# Designing a minibinder against a Helicobacter DUF2018 family protein

How can one small protein cover exposed hydrocarbon while also accommodating the negative charges around it? This site on a DUF2018 family protein from Helicobacter poses that problem: its mostly helical surface mixes leucines, methionines and tyrosines with glutamates and aspartates. The binder was a 91-residue, three-helix minibinder.

Target sequence: MSIDEKVDDELALEMSLEEMAMEVIDMLGVALYFAGAKKPHIEKLIELYSSQMDKFYELLPEDAAYGRDEMIEIIKSLKNDYPQFFHS

Starting binder sequence: MSASSSEEIELLKKMLKVLRKILEKADDIPDLRKRMRLLIGLKQMAYVIIREAAEYSDDPDAIKVIEEAYELAEEIKEAIKKVKKARAKAS

Predicted complex (target, then binder):
Amino acid sequence: MSIDEKVDDELALEMSLEEMAMEVIDMLGVALYFAGAKKPHIEKLIELYSSQMDKFYELLPEDAAYGRDEMIEIIKSLKNDYPQFFHS
Amino acid sequence: MSASSSEEIELLKKMLKVLRKILEKADDIPDLRKRMRLLIGLKQMAYVIIREAAEYSDDPDAIKVIEEAYELAEEIKEAIKKVKKARAKAS
């Protein structure tokens, strides 16, 4: 494996991770939309979701399981705390 | 589970290094909405690295990855604050 192949592998990983970061956010937006979020407020809700995730990770991951159920709970919390951003 | 744990930790180290490079370039994105979305996505990925590394918590290298990923998440939070300040000033 040449030095040029190592550099190419790292650049490919960088492009993949950047694309994945953006796609994760797009998918969160879709989830919020189907949860009833009003379209103009989806970006704000993504920011609020991200802030709730920070609080979750203050509890160290080995003490708190994180997965689909926890994501659902965060979205439910946003609906309860910011009902003005969701369709009733 | 056996020899593959060392390979998994090395992959997480590579991912963390690359996320730092992406974060360093994020200041070059002039569109603040795109910059914010990238930053939030990068933070989410740092949290994934923490969760995956926690599966190997007996390994000191995995502990180091976790510590460095938390540091990265804090740096991303600061970059997010900078974007929020820039949006408020522009409005």
């Amino acid at each position: 494996m040449s030095i040029d192949e190592k550099v190419d592998d790292e650049l490919a990983l960088e492009m993949s991770l950047e694309e994945m970061a953006m796609e994760v956010i797009d998918m969160l937006g879709v989830a919020l939309y189907f949860a009833g979020a009003k379209k103009p407020h989806i970006e704000k809700l993504i920011e609020l979701y991200s802030s709730q995730m920070d609080k979750f990770y203050e509890l160290l991951p080995e003490d708190a399981a994180y997965g689909r159920d926890e994501m659902i709970e965060i979205i439910k919390s946003l609906k309860n705390d910011y009902p003005q951003f969701f369709h009733s | 589970m056996s020899a593959s744990s060392s390979e998994e930790i090395e992959l997480l180290k590579k991912m963390l290094k690359v996320l730092r490079k992406i974060l360093e370039k994020a200041d070059d994105i002039p569109d603040l909405r795109k910059r914010m979305r990238l930053l939030i996505g990068l933070k989410q990925m740092a949290y994934v690295i923490i969760r995956e590394a926690a599966e190997y918590s007996d390994d000191p290298d995995a502990i180091k990855v976790i510590e460095e990923a938390y540091e990265l998440a804090e740096e991303i939070k600061e970059a997010i604050k900078k974007v929020k300040k820039a949006r408020a000033k522009a409005s």

All structures and outcomes described here were computed, and none was measured. Each step mutated the best design so far and was compared with it. Mutations were always in the binder, and were carried forward only where stated.

## Step 1: Arg37Leu, Ile50Gln, Arg87Glu

The predicted effect of these mutations was negative. On helix 2, Leu37 kept contact with target Ile25 but lost Met22, and Gln50 only grazed target Tyr57. On helix 3, Glu87 replaced a salt bridge to target Glu47 with a meeting of like charges, a plausible part of the cost.

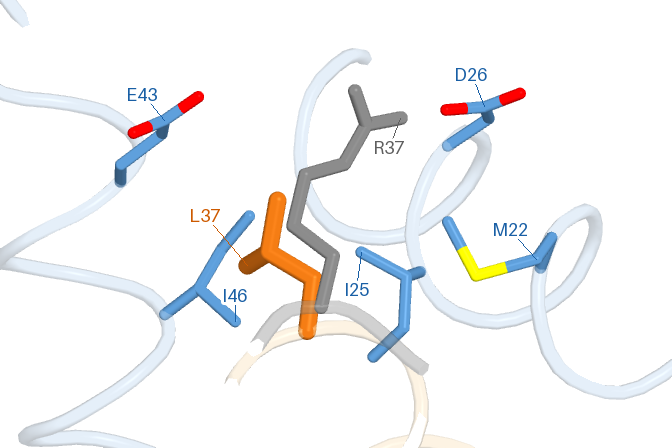
Arg37Leu near target Met22, Ile25 and Glu43, with the old side chain gray, the new one orange and target residues blue. Each close-up shows one of several predicted models, with close polar atoms joined by dashes; only those that persist from model to model count as bonds in the text.

## Step 2: Lys21Arg, Arg33Leu, Leu42Ile

Predicted affinity stayed about the same. Arg21 on helix 1 bridged target Glu10 and Glu14, where lysine had reached only Glu10. Leu33 settled against target Glu43, while position 42 remained peripheral. The added contacts brought no net gain.

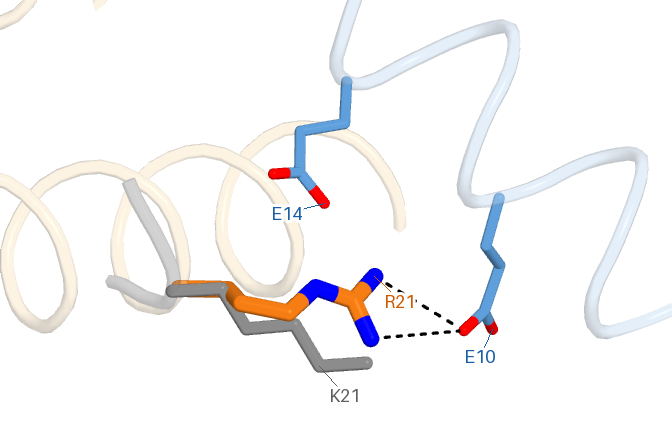
Lys21Arg beside target Glu10 and Glu14.

## Step 3: Met15Lys, Ala54Ile, Glu67Arg

This combination was predicted to improve binding and became the best design so far. Lys15 lay against target Leu17 as methionine had, Ile54 skimmed the target loop around Pro61, and Arg67 had no stable partner. Binder Tyr47 gained a backbone hydrogen bond to target Tyr57. These modest changes explain little, although a more positive binder may have suited the acidic target.

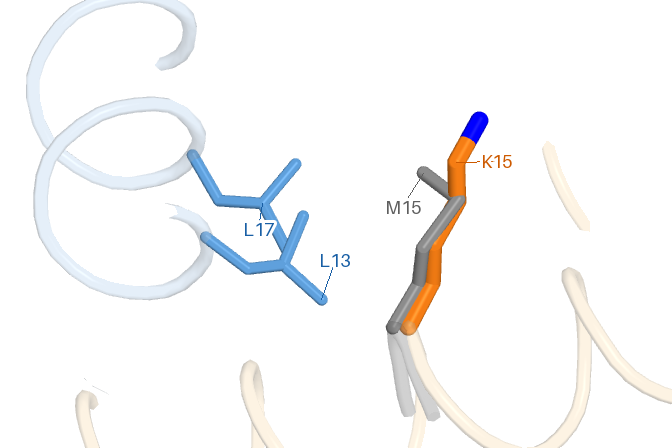
Met15Lys near target Leu13 and Leu17.

## Step 4: Val18Ala, Gln44Phe

The modelled interaction got stronger, and both mutations were carried forward. Gln44, on helix 2, had packed against only target Val24. Phe44 reached Val24, Ile25, Leu28, Tyr49, Ser50 and Met53, a largely hydrophobic patch suited to an aromatic ring. Ala18 kept target Leu13 and Glu14 but lost Leu17. Burying the ring is the likelier explanation, though neither mutation was tested alone.

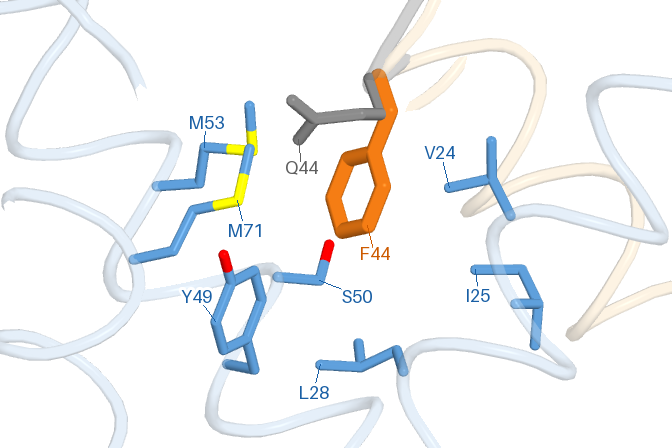
Gln44Phe among target Val24, Ile25, Leu28, Tyr49, Ser50 and Met53.

## Step 5: Tyr47Arg, Val65Ala, Tyr70Arg

These mutations left predicted affinity essentially unchanged. Arg47 kept target Tyr57 but gave up the tyrosine's contacts with Met53 and Asp54. Arg70 exchanged a hydrogen bond to the target's Tyr57 backbone for bonds to the backbone of Pro61 and Glu62, perhaps compensating. Position 65 stayed outside the interface.

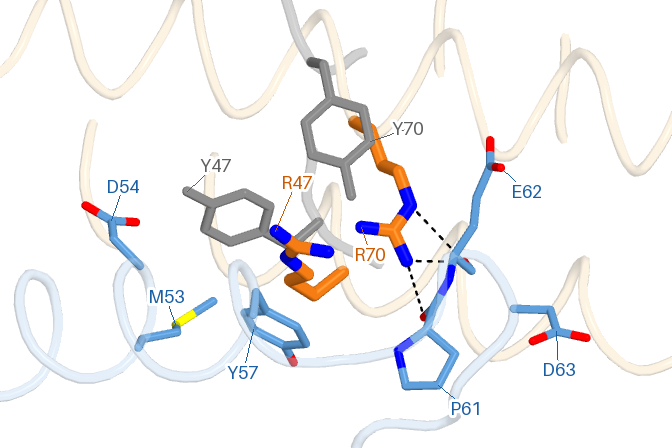
Tyr47Arg and Tyr70Arg near target Asp54, Tyr57, Pro61 and Glu62.

## Step 6: Arg37Glu, Lys43Leu

Predicted affinity decreased with this helix 2 pair. Arg37 had by now formed salt bridges with target Asp26 and Glu43; Glu37 lost both and placed its negative charge near Asp26. Leu43 touched target Met53 but could not supply the lysine's hydrogen bond to Ser50 or salt bridge to Asp54. Both losses probably mattered.

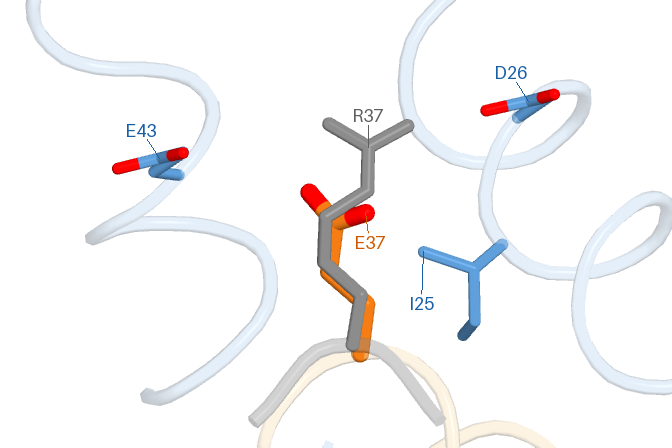
Arg37Glu near target Ile25, Asp26 and Glu43.

## Step 7: Ile22Asn, Met45Trp, Tyr47Phe

The three mutations were predicted to impair binding. Asn22 gained a hydrogen bond to the target's Glu14 backbone, but both it and Trp45 lost target Leu17. Phe47, lacking a hydroxyl, no longer bonded to target Asp54. Binder Phe44 also lost target Ile25, Leu28 and Tyr49, suggesting that the bulky tryptophan next door disturbed the fit.

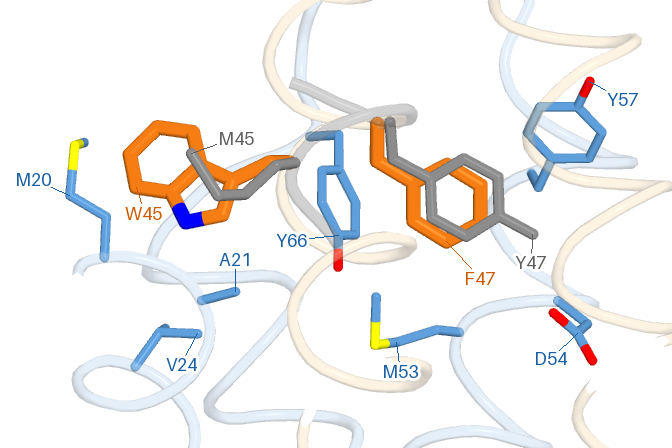
Tyr47Phe and Met45Trp near target Met20, Ala21, Met53, Asp54 and Tyr57.

## Step 8: Leu42Ile, Phe44Tyr, Tyr70Val

The predicted effect was neutral. Tyr44 kept target Val24 and Met53 and reached Met71, but lost the rest of the phenylalanine's partners. Val70 withdrew from target Tyr57 and Pro61, and Ile42 still only brushed target Ala21. The contacts do not explain why these losses were tolerated.

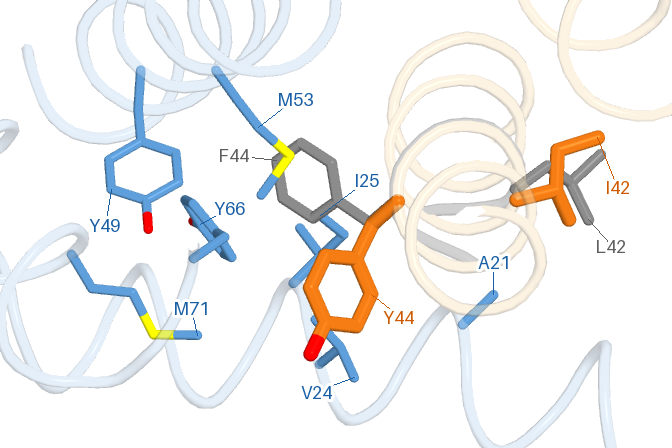
Phe44Tyr and Leu42Ile near target Ala21, Val24, Met53 and Met71.

## Step 9: Lys15Val, Ala18Gln, Arg51Leu

Here the modelled interaction got weaker. Val15 kept target Leu17, and Gln18 traded target Glu14 for Leu17. Leu51 packed against target Tyr57 and Tyr66 but could not make the arginine's hydrogen bond to the Tyr66 backbone. Losing that bond, or removing two positive charges, may have been responsible.

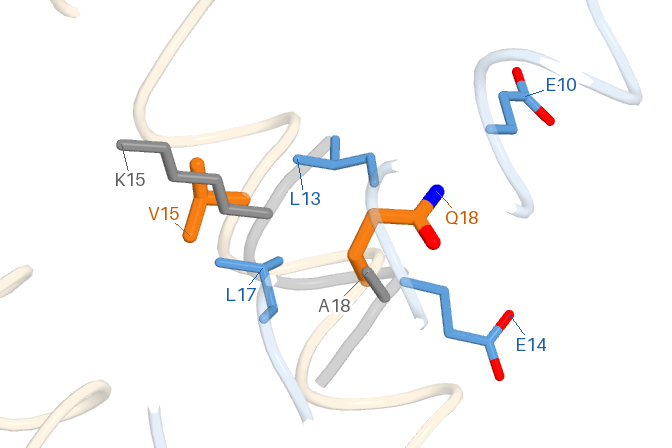
Ala18Gln and Lys15Val near target Leu13, Glu14 and Leu17.

## Step 10: Lys21Arg, Tyr47Arg

Predicted binding held steady with the two arginines. Arg21 switched its salt bridge from target Glu10 to Glu14. Arg47 lost target Met53 and Asp54, but hydrogen-bonded to the Phe56 backbone and lay against Tyr57, Ala64 and Tyr66. Its long side chain apparently found a comparable arrangement.

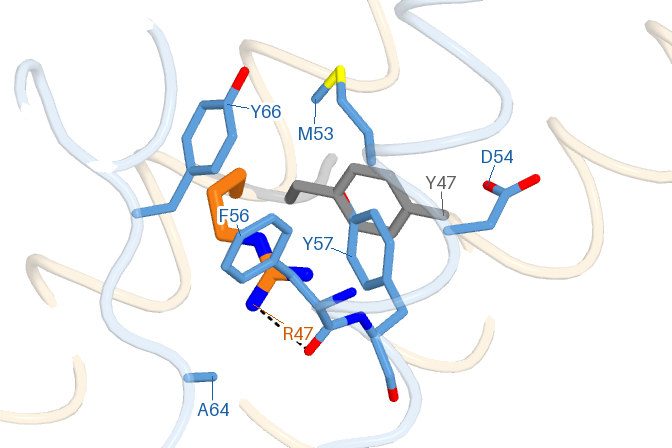
Tyr47Arg near target Phe56, Tyr57, Ala64 and Tyr66.

## Step 11: Lys14Phe, Lys15Thr, Ile40Glu

This set had a negative predicted effect. Phe14 gained packing against target Glu10 and Leu13, and Thr15 kept Leu17. Ile40, on helix 2, had fitted among target Ile25, Ile46, Glu47 and Ser50; Glu40 retained only Ile25, and binder Phe44 lost target Ile25 and Leu28. A carboxylate probably suited this partly hydrophobic, partly acidic spot poorly.

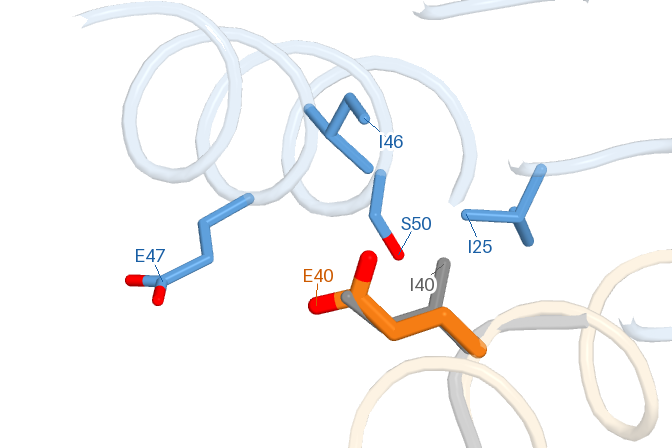
Ile40Glu among target Ile25, Ile46, Glu47 and Ser50.

## Step 12: Arg33His, Lys77Arg

No appreciable change in affinity was predicted. His33 lost what had been only a glancing contact with target Glu43. Arg77, on helix 3, stayed against target Asp54 without the lysine's salt bridge to Glu58, suggesting that this bridge was dispensable.

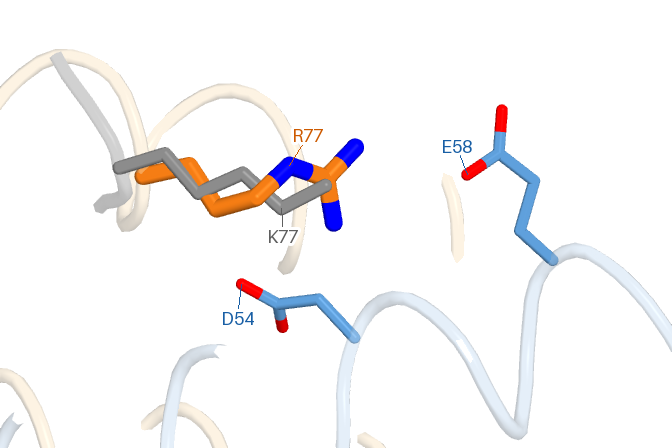
Lys77Arg near target Asp54 and Glu58.

## Step 13: Ile22Ser, Arg51Ala, Arg87Lys

With these mutations, predicted affinity decreased. Ser22 hydrogen-bonded to target Glu18 but lost the isoleucine's packing against Glu14 and Leu17. Ala51 was too short to hold target Tyr66, whereas Lys87 preserved the salt bridge to target Glu47. The two smaller side chains were the likelier causes, echoing steps 7 and 9.

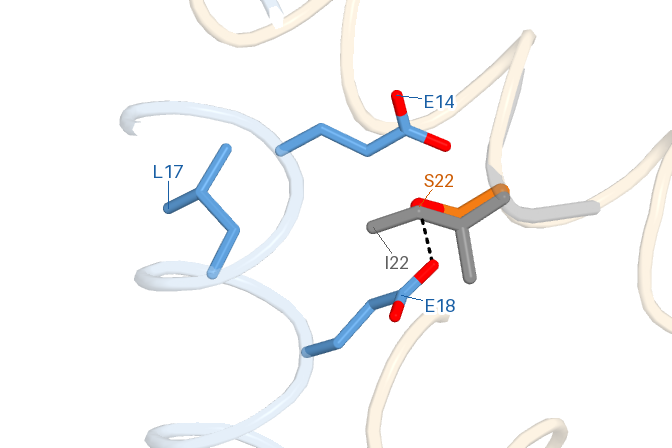
Ile22Ser near target Glu14, Leu17 and Glu18.

## Step 14: Lys21Arg, Met36Lys

The modelled interaction was about as strong as before. Arg21 again moved from target Glu10 to Glu14. Met36 had rested on target Glu47, and Lys36 formed salt bridges with both Glu43 and Glu47. However, binder Ile40 lost target Glu47 and Ser50, so lost packing may have offset the new charge pairs.

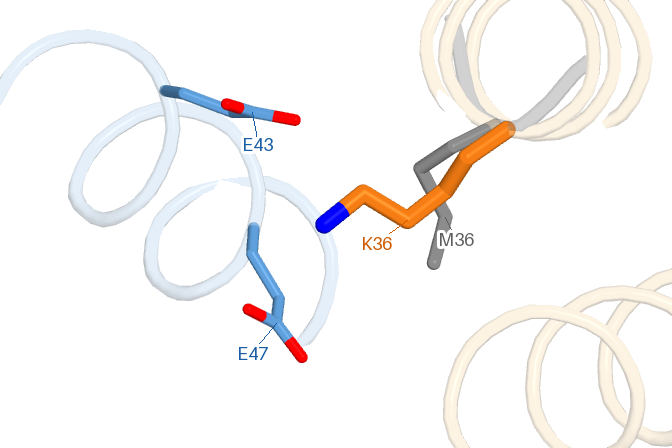
Met36Lys beside target Glu43 and Glu47.

## Step 15: Arg33Gln, Met36Lys, Arg87Met

Predicted affinity neither rose nor fell appreciably. Gln33 remained marginal, and Met87 lost the arginine's salt bridge to target Glu47. Binder Lys36 and Lys84 both paired with that glutamate instead, suggesting that it could take its countercharge from several positions.

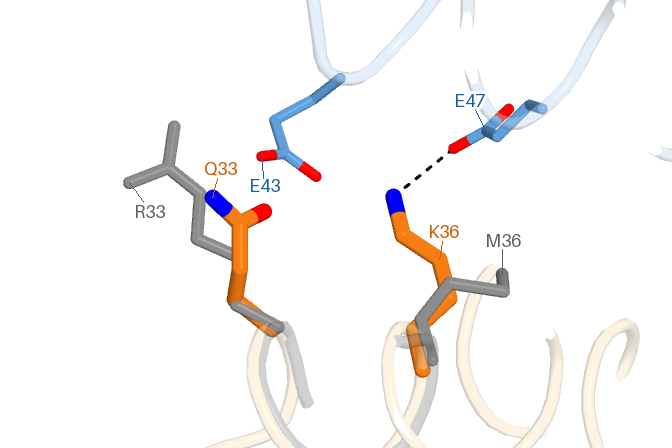
Met36Lys and Arg33Gln near target Glu43 and Glu47.

## Step 16: Leu19Val, Lys21Leu, Lys43Met

Together these were predicted to impair binding. The shorter Val19 scarcely reached target Leu17, and Leu21 lost the salt bridge to target Glu10. Met43 packed against target Ser50 and Met53 without the lysine's polar bonds to Ser50 and Asp54. As in step 6, a hydrophobic residue at 43 accompanied a predicted loss, though again with other mutations present.

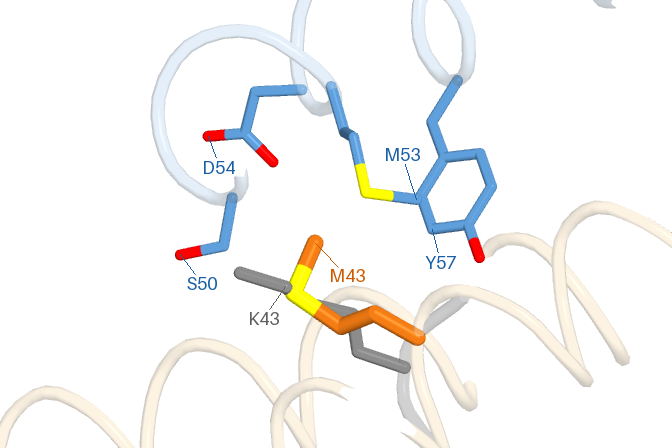
Lys43Met near target Ser50, Met53 and Asp54.

## Step 17: Lys21Arg, Tyr70Arg

This pair had a neutral predicted effect. Arg21 bridged target Glu10 and Glu14. Arg70 lost the ring's packing against target Tyr57 and Pro61 but hydrogen-bonded to the backbone of Tyr57 and Leu59. Since valine had also been tolerated, position 70 seemed permissive.

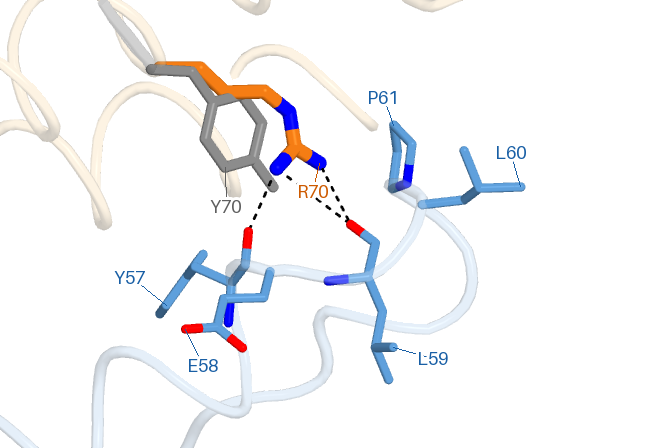
Tyr70Arg near target Tyr57, Leu59 and Pro61.

## Step 18: Lys15Gln, Met45Leu, Arg87Met

The modelled interaction changed little. Gln15 kept target Leu17 and added Leu13. Leu45 reproduced the methionine's packing against target Leu17, Met20 and Ala21, as might be expected from a similarly sized hydrophobic residue. Met87 left target Glu47, and binder Lys84 again stepped in.

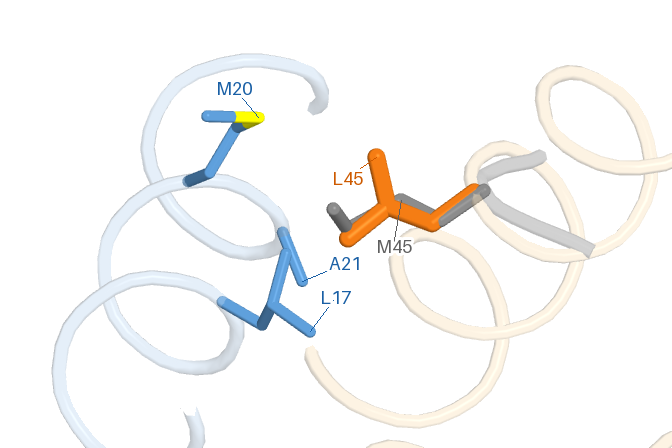
Met45Leu against target Leu17, Met20 and Ala21.

## Step 19: Lys21Arg, Lys34Tyr, Lys82Glu

Predicted affinity remained level. Arg21 kept the salt bridge to target Glu10, and position 82 stayed clear of the target. Where Lys34 had only grazed target Met22, Tyr34 packed against it and hydrogen-bonded to Glu18. Binder Lys17 lost its bridge to target Glu10, possibly cancelling any gain.

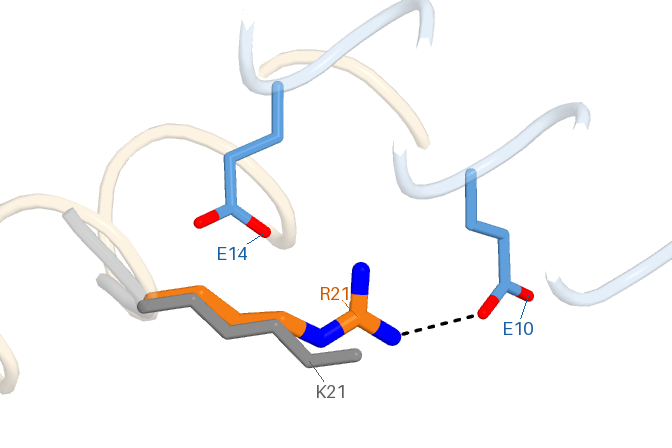
Lys21Arg near target Glu10 and Glu14.

## The final design

The best design overall came from step 4 and carried Met15Lys, Val18Ala, Gln44Phe, Ala54Ile and Glu67Arg. Its predicted affinity exceeded that of the starting binder, and its interface was modelled with confidence.

Final binder sequence: MSASSSEEIELLKKKLKALRKILEKADDIPDLRKRMRLLIGLKFMAYVIIREAIEYSDDPDAIKVIREAYELAEEIKEAIKKVKKARAKAS

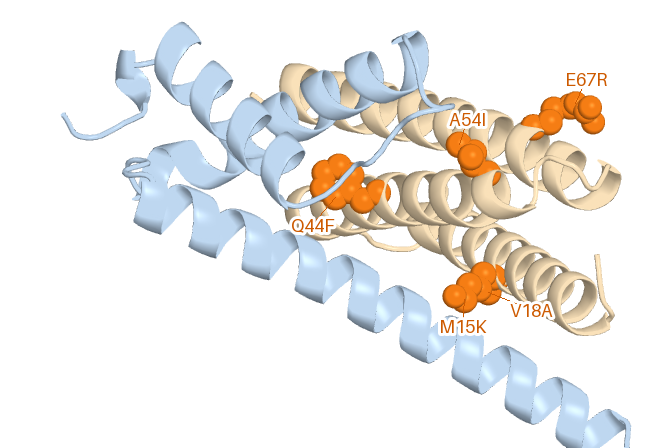
The final complex, with the target pale blue, the binder pale orange and side chains that differ from the start as orange spheres.

## What this target wants from a binder

The predictions favored a hydrophobic center on binder helix 2: an aromatic ring at 44 against target Val24 and Met53, isoleucine at 40 against target Ile25 and Ile46, and methionine or leucine at 45 against target Leu17, Met20 and Ala21. On helix 1, they favored keeping Leu19 and Ile22 over target Leu17.

Around that center, they favored positive side chains: lysine or arginine at 21 for target Glu10 or Glu14, Arg37 for target Asp26 and Glu43, Lys43 for target Asp54, and some countercharge for target Glu47. Arg51 served the target's Tyr66 backbone, and tyrosine or arginine at 47 covered target Tyr57. Binder positions 33, 42 and 70 appeared tolerant, and extra salt bridges brought no clear predicted gain.

The predictions argued against glutamate at 37, 40 or 87, small polar residues at 22, hydrophobic replacements at 43 or 51, and tryptophan at 45. Because every step combined mutations, each of these preferences remains an inference.